The target is major sperm protein 3 from Globodera rostochiensis.

Target sequence: AQLPPEDIATMPAQKVVFNAPFDNKATYYVRIINPGTKRIGFAFKTTKPKRINMNPPNGVLGPKESVNVAISCDAFDPSSEDSKGDRVTVEWCNTPDPAAAAFKLEWFQGDGMVRRKNLPIEYNV

Starting nanobody binder, numbered sequentially rather than by an antibody scheme: ELQLVESGGGLVQAGGSLTVSCAASGSINDDYIVGWSRQAPGKERELVAEILTSTVINYADTVKGRFTISRDNAKNTLYLQMNSLKPEDTAMYYCAAVPFKSFTNGEYKYWGQGTQVTVSG

This is the structural model for those sequences.
Amino acid sequence: AQLPPEDIATMPAQKVVFNAPFDNKATYYVRIINPGTKRIGFAFKTTKPKRINMNPPNGVLGPKESVNVAISCDAFDPSSEDSKGDRVTVEWCNTPDPAAAAFKLEWFQGDGMVRRKNLPIEYNV
Amino acid sequence: ELQLVESGGGLVQAGGSLTVSCAASGSINDDYIVGWSRQAPGKERELVAEILTSTVINYADTVKGRFTISRDNAKNTLYLQMNSLKPEDTAMYYCAAVPFKSFTNGEYKYWGQGTQVTVSG
């Protein structure tokens, strides 16, 4: 039987905040911890891939391992687009091979158990 | 500088319950990951329970359903409620803390001196 992955912890836990003015690229970090007992693969997605970037966008975390992921927002004009509902999403799953060293996209393609956490993006004016 | 002091250990019969407490000398608010580990004689220290965020709490498989970790930020106190105790739970229990942003590879920064829990029968 397939088991869902254990939970992960993020800091910030609730949202990602970018502060005005938005006339230069800004970068803030999300730290991810895998507190569980199994190796996981993780991947980030965003509602705005043309201007929101995540680095690294994916990876592998063994038990108790952590990583800082840079979340960057390119300069943009908030009056010229709808940014309500902007978010980044981290997805994660147990790695099929418990010794896996490298991320594989195929882990997320199919009917395996994937968990998700949304981090809404707040733009402070 | 953060100091942690455990209390509440003792001798308890198998099947019994015990709460151990950890008082912190400063704020151990939501910016800290906090936890309990235990070490039986001749064995390696092992994680028992930890709070990473208000919604992410982790337990060792051996204690799931029997132990509950909680934290009172106003009193700077961490608790471990231990139910359905077994002789295998006999160990020195240590309180630990680390800032979330400094947590790597499961390593805690601040440790208490421990409180002994002995389960007989």

All structures and outcomes here are computed predictions, not measurements, and real binding may differ.

Problem: Binder K101 and S102, in CDR3, graze target R31, while binder F103 rests on target I33 and makes backbone hydrogen bonds to target R31 and S66. K101→S, S102→L and F103→Y: keep or toss, binding-wise?

Solution: Keep; predicted binding improves, and this becomes the parent sequence for the next trial. Y103 preserves the old contacts, and L102 still only grazes target R31. The backbones of binder S101 and F100 gain hydrogen bonds to that arginine, and binder T104 gains one to target S66. Removing a lysine beside an arginine may ease repulsion and settle the loop, though no single edit can claim the credit.

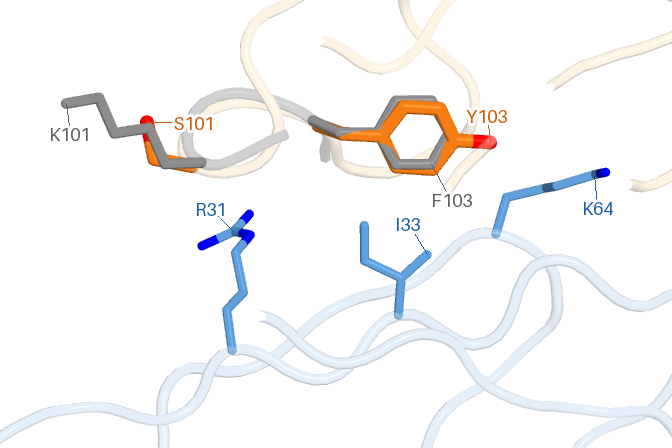
F103→Y and K101→S, with old side chains in gray, new ones in orange, and target R31, I33 and K64 in blue. Throughout, dashed lines are the polar contacts of just the one model drawn; the text follows the consensus of the predictions, so the two can differ.

Problem: Binder V56, in CDR2, lies against target D7, I8 and A9. In CDR3, N105 pairs backbones with target K64, which binder G106 brushes. Assess whether the V56→D, N105→E, G106→Y variant is likely to gain or lose affinity.

Solution: Likely to lose a great deal, so the parent sequence stays. The variant cannot be placed reliably on the target. An aspartate near target D7 could be repelled, and replacing glycine could strain the loop.

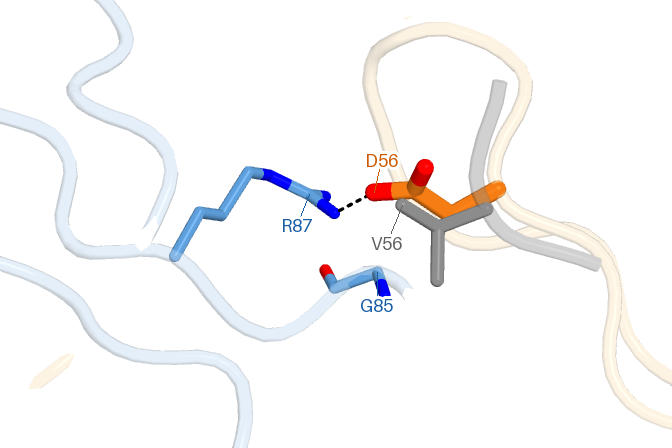
V56→D with target G85 and R87, the old binder overlaid on the new pose.

Problem: Binder V34, in CDR1, has no steady target contact, V56 lies against target D7, I8 and A9, and binder N58, in CDR2, hydrogen-bonds to the backbone of target P35. Comment on whether combining V34→A, V56→I and N58→R favours or disfavours binding.

Solution: It disfavours predicted binding and is dropped. R58 keeps the hydrogen bond, leans on target P35 and G36 and forms a salt bridge with target E6, albeit near the positive target K64. However, binder I56 loses target I8, and binder L52 loses target I33. Poorer hydrophobic packing may outweigh the new charge pair.

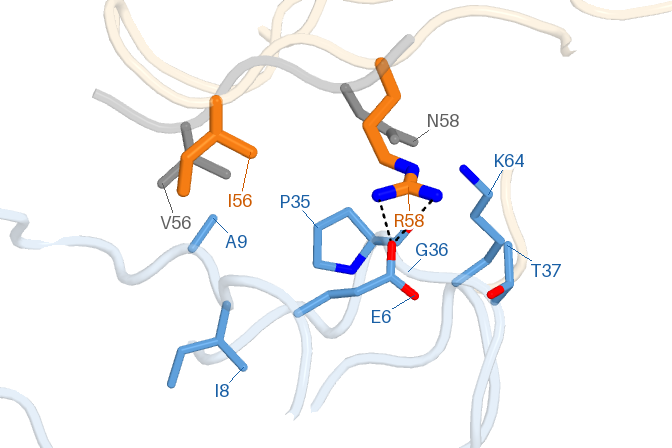
N58→R and V56→I with target E6, I8, A9, P35, G36, T37 and K64.

Problem: Binder V56 contacts target D7 to A9, binder Y103 meets target R31, I33 and S66, and binder G106 skims target K64. State how V56→I, Y103→R and G106→K alter the interaction.

Solution: The modelled interaction is greatly diminished, and the parent sequence stands. No trustworthy pose emerges. Adding positive charges near target R31 and K64 is a plausible cause, as is losing the aromatic ring.

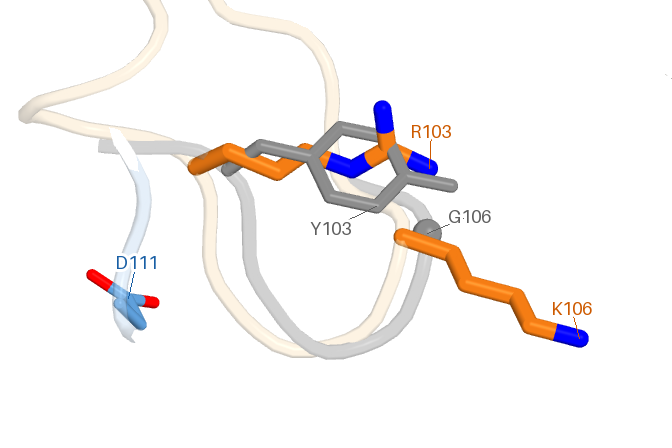
Y103→R and G106→K with target D111, the old binder overlaid on the new pose.

Problem: Binder T53, in CDR2, grazes target A9 and T10, binder N58 bonds to target P35, and binder Y103 meets target R31, I33 and S66. Relative to the parent sequence, is the T53→S, N58→R, Y103→F variant a tighter or a looser binder?

Solution: Much looser in the prediction, so it is set aside. R58 again reaches target E6, and F103 retains the tyrosine's contacts, but S53 has no steady partner. Binder L52, V56 and T104 also lose their links to target I33, I8 and S66, respectively. Seemingly conservative edits may have shifted both loops.

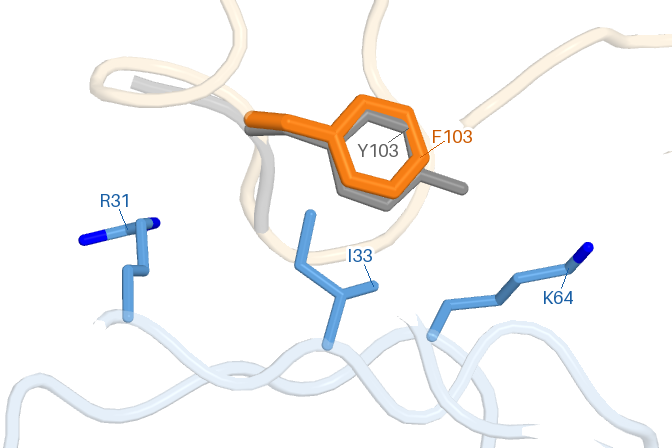
Y103→F with target R31, I33 and K64.

Problem: Binder F100, in CDR3, nestles against target A9, T10, M11, R31 and I33. Its backbone and that of binder S101 bond to target R31, while binder N58 bonds to target P35. Could I trouble you to assess whether N58→G, F100→T and S101→M make a better or a worse binder?

Solution: A far worse binder, as computed, and the edits are discarded. No dependable placement is found. Threonine probably cannot cover the surface the ring spans, and glycine has no side chain to bond with.

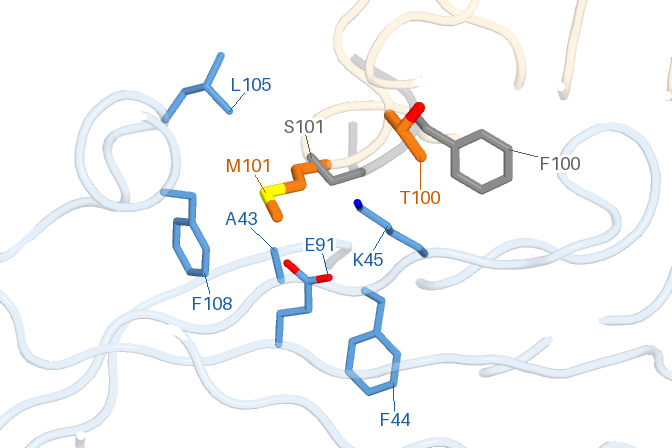
S101→M and F100→T with target A43, F44, K45, E91, L105 and F108, the old binder overlaid on the new pose.

Problem: Binder L52, in CDR2, sits on target A9, I33 and P35, binder F100 covers the adjoining patch around target M11, and binder G106 brushes target K64. L52→I, F100→V and G106→E: keep or toss?

Solution: Toss; predicted binding worsens sharply, and the pose is uncertain. Isoleucine and valine are still hydrophobic, but they branch close to the backbone and may fit this surface poorly. The glutamate could also contribute.

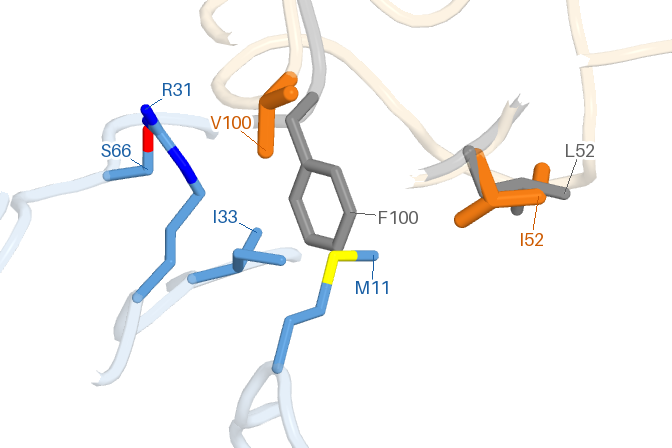
F100→V and L52→I with target M11, R31, I33 and S66, the old binder overlaid on the new pose.

Problem: Binder V56 contacts target D7 to A9, while binder F100 and Y103 both engage target R31 and I33. Assess whether the V56→I, F100→Q, Y103→A variant is likely to gain or lose affinity.

Solution: Likely to lose heavily, so nothing carries forward. There is no reliable pose to inspect, but swapping two rings for a polar amide and a methyl group would remove much of the hydrophobic cover over target I33.

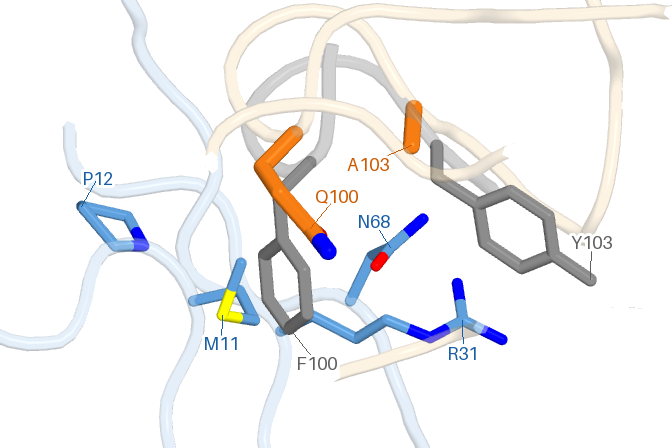
F100→Q and Y103→A with target M11, P12, R31 and N68, the old binder overlaid on the new pose.

Problem: Binder V56 and F100 together span target D7 to M11, and binder T104, in CDR3, hydrogen-bonds to target S66. Comment on whether combining V56→F, F100→V and T104→E favours or disfavours binding.

Solution: It strongly disfavours modelled binding, and the parent sequence remains. The new contacts are uncertain. A ring at binder position 56 may be no substitute for one at 100, and the glutamate could be repelled by target E65.

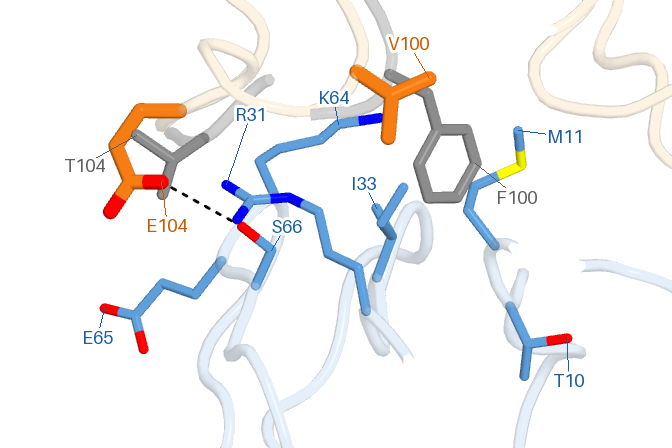
F100→V and T104→E with target T10, M11, R31, I33, K64, E65 and S66.

Problem: Binder V56 rests on target D7 to A9, binder F100 on the patch around target M11, and binder G106 lightly on target K64. State how V56→I, F100→Y and G106→T alter the interaction.

Solution: The predicted interaction is severely diminished, with no convincing pose, and the edits are dropped. Retaining a ring is not enough here: its added hydroxyl may lack room, or either branched replacement may distort its loop.

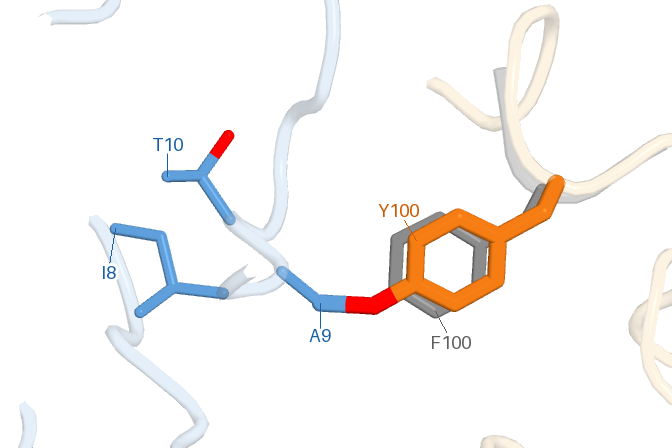
F100→Y with target I8, A9 and T10, the old binder overlaid on the new pose.

Problem: Binder S101 and N105 bond through their backbones to target R31 and K64, respectively. Relative to the parent sequence, is the S101→H, N105→T variant tighter or looser?

Solution: Far looser, as modelled, so the parent sequence holds. The variant finds no well-defined placement. Backbone bonds depend on loop shape, which a bulky histidine or a branched threonine could change.

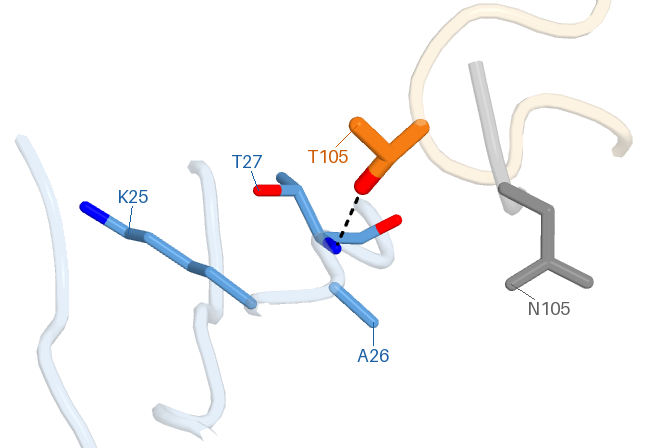
N105→T with target K25, A26 and T27, the old binder overlaid on the new pose.

Problem: Binder L52 sits on target A9, I33 and P35, and binder T104 bonds to target S66. Could I trouble you to assess whether L52→F and T104→S make a better or a worse binder?

Solution: A better binder by prediction, and the new parent sequence. F52 covers the same residues, S104 only skims target R31, K64 and S66, and binder N58 loses its bond to target P35. The larger ring may fill the nonpolar patch more fully, but the contacts alone do not explain the gain.

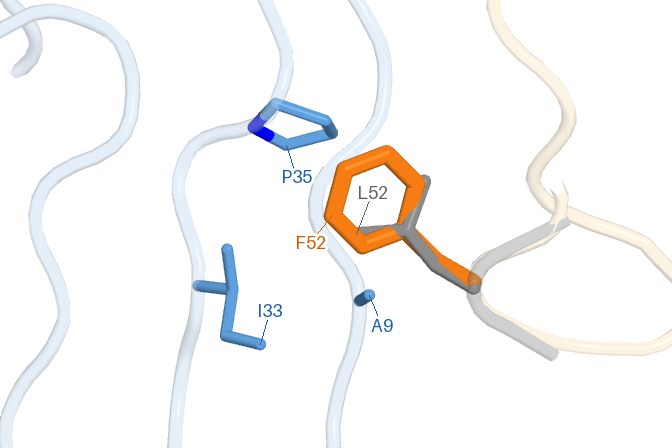
L52→F with target A9, I33 and P35.

Problem: Binder F52 covers target A9, I33 and P35, and binder V56 meets target D7 to A9. Binder Y103, besides making its backbone bonds, now leans on target K64 as well as I33. F52→L, V56→I and Y103→R: keep or toss?

Solution: Toss; expected binding falls steeply, and no pose is dependable. Leucine has already served at position 52, so suspicion falls on the other edits, perhaps especially an arginine near target R31 and K64.

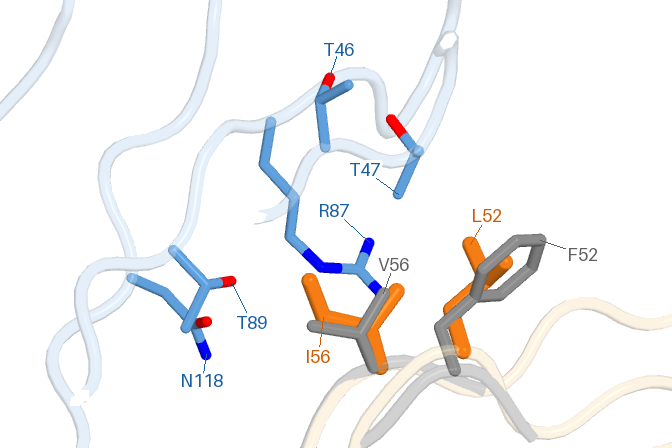
V56→I and F52→L with target T46, T47, R87, T89 and N118, the old binder overlaid on the new pose.

Problem: Binder D30, in CDR1, grazes target M11, while binder F100 and Y103 share target R31 and I33. Assess whether the D30→E, F100→M, Y103→A variant is likely to gain or lose affinity.

Solution: Likely to lose a lot, so the parent sequence stays. The placement is unresolved. Flexible methionine and tiny alanine probably cannot reproduce the broad, rigid faces of the rings.

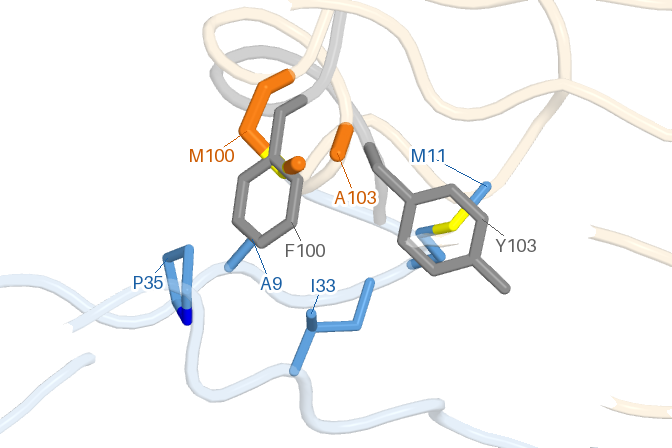
F100→M and Y103→A with target A9, M11, I33 and P35, the old binder overlaid on the new pose.

Problem: Binder F52 and F100 both press against target A9 and I33. Comment on whether F52→I with F100→Y favours or disfavours binding.

Solution: It heavily disfavours computed binding, leaves the pose in doubt and is rejected. Another loss involving Y100 suggests that the hydroxyl is unwelcome, although I52 has also appeared in an earlier loss.

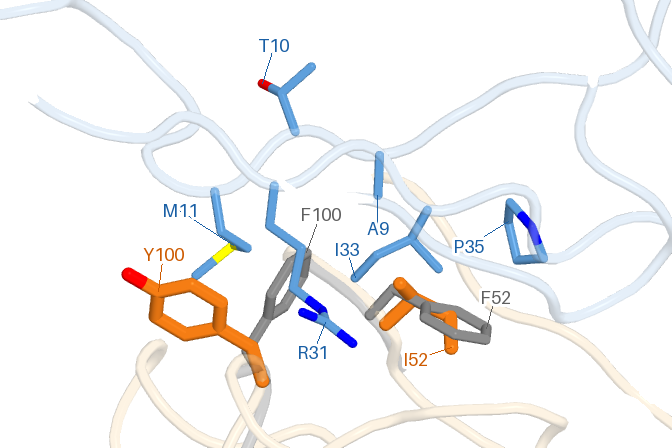
F100→Y and F52→I with target A9, T10, M11, R31, I33 and P35.

Problem: Binder F52 covers target A9, I33 and P35, binder N58 now just brushes target P35 and K64, and binder S104 skims target R31, K64 and S66. State how F52→L, N58→R and S104→T alter the interaction.

Solution: The predicted interaction is enhanced, and this becomes the parent sequence. L52 and T104 keep their predecessors' contacts, though binder V56 loses target I8. R58 forms a salt bridge with target E6, bonds to the backbone of target P35 and lies along target P35 and G36. Since the other edits are reversions, N58→R is the only difference from the first trial's design and accounts for the gain over it. Arginine's reach to an acidic partner seems to outweigh its closeness to target K64.

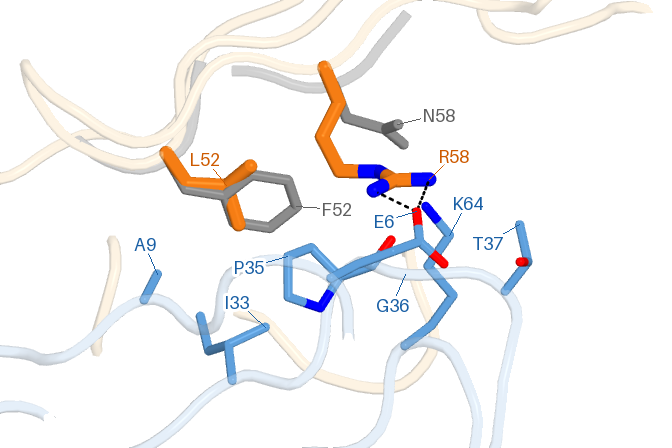
F52→L and N58→R with target E6, A9, I33, P35, G36, T37 and K64.

Problem: Binder V56 contacts target D7 and A9, and binder T104 lightly meets target R31, K64 and S66. Relative to the parent sequence, is the V56→M, T104→W variant tighter or looser?

Solution: Much looser by prediction, so it is not kept. M56 regains target I8, W104 rests on target E65 and S66, and binder G106 pairs backbones with target K64. Yet binder L52 loses target I33, and binder R58 loses target G36. The larger side chains may win contacts at the edges while disturbing the central fit.

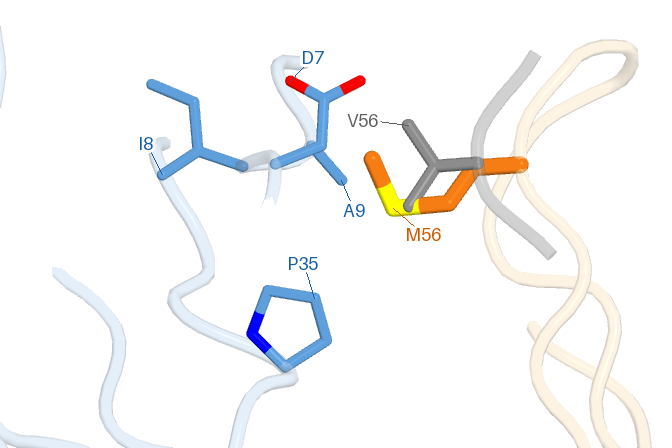
V56→M with target D7, I8, A9 and P35.

The best design overall comes from the sixteenth trial and carries K101→S, S102→L, F103→Y and N58→R. Its predicted binding is far better than the starting design's, with moderate confidence in the modelled interface.

Final sequence: ELQLVESGGGLVQAGGSLTVSCAASGSINDDYIVGWSRQAPGKERELVAEILTSTVIRYADTVKGRFTISRDNAKNTLYLQMNSLKPEDTAMYYCAAVPFSLYTNGEYKYWGQGTQVTVSG

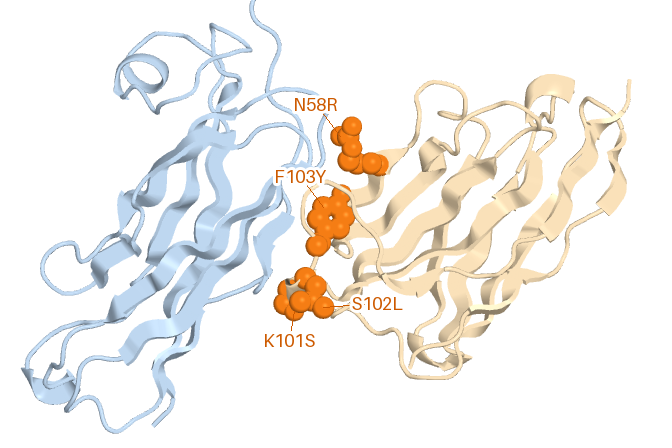
The final complex, with the target in pale blue, the binder in pale orange and side chains that differ from the start as orange spheres.

The predictions favour a binder that covers the nonpolar patch around target A9, M11, I33 and P35. That means phenylalanine at binder position 100, leucine or phenylalanine at 52, compact valine at 56 and an aromatic ring at 103, where the best design has tyrosine. Around this patch, they favour salt bridges from binder R58 to target E6 and from binder E50 to target K64. They also favour a CDR3 whose backbone can bond to target R31, K64 and S66, with serine at binder position 101, threonine or serine at 104, asparagine at 105 and glycine at 106.

They discourage replacing binder F100, V56 or G106, putting arginine or alanine at 103, adding bulk or negative charge at 104, and letting L52 slip off target I33. Those losses all come from combined edits, so the blame on any one position remains an inference.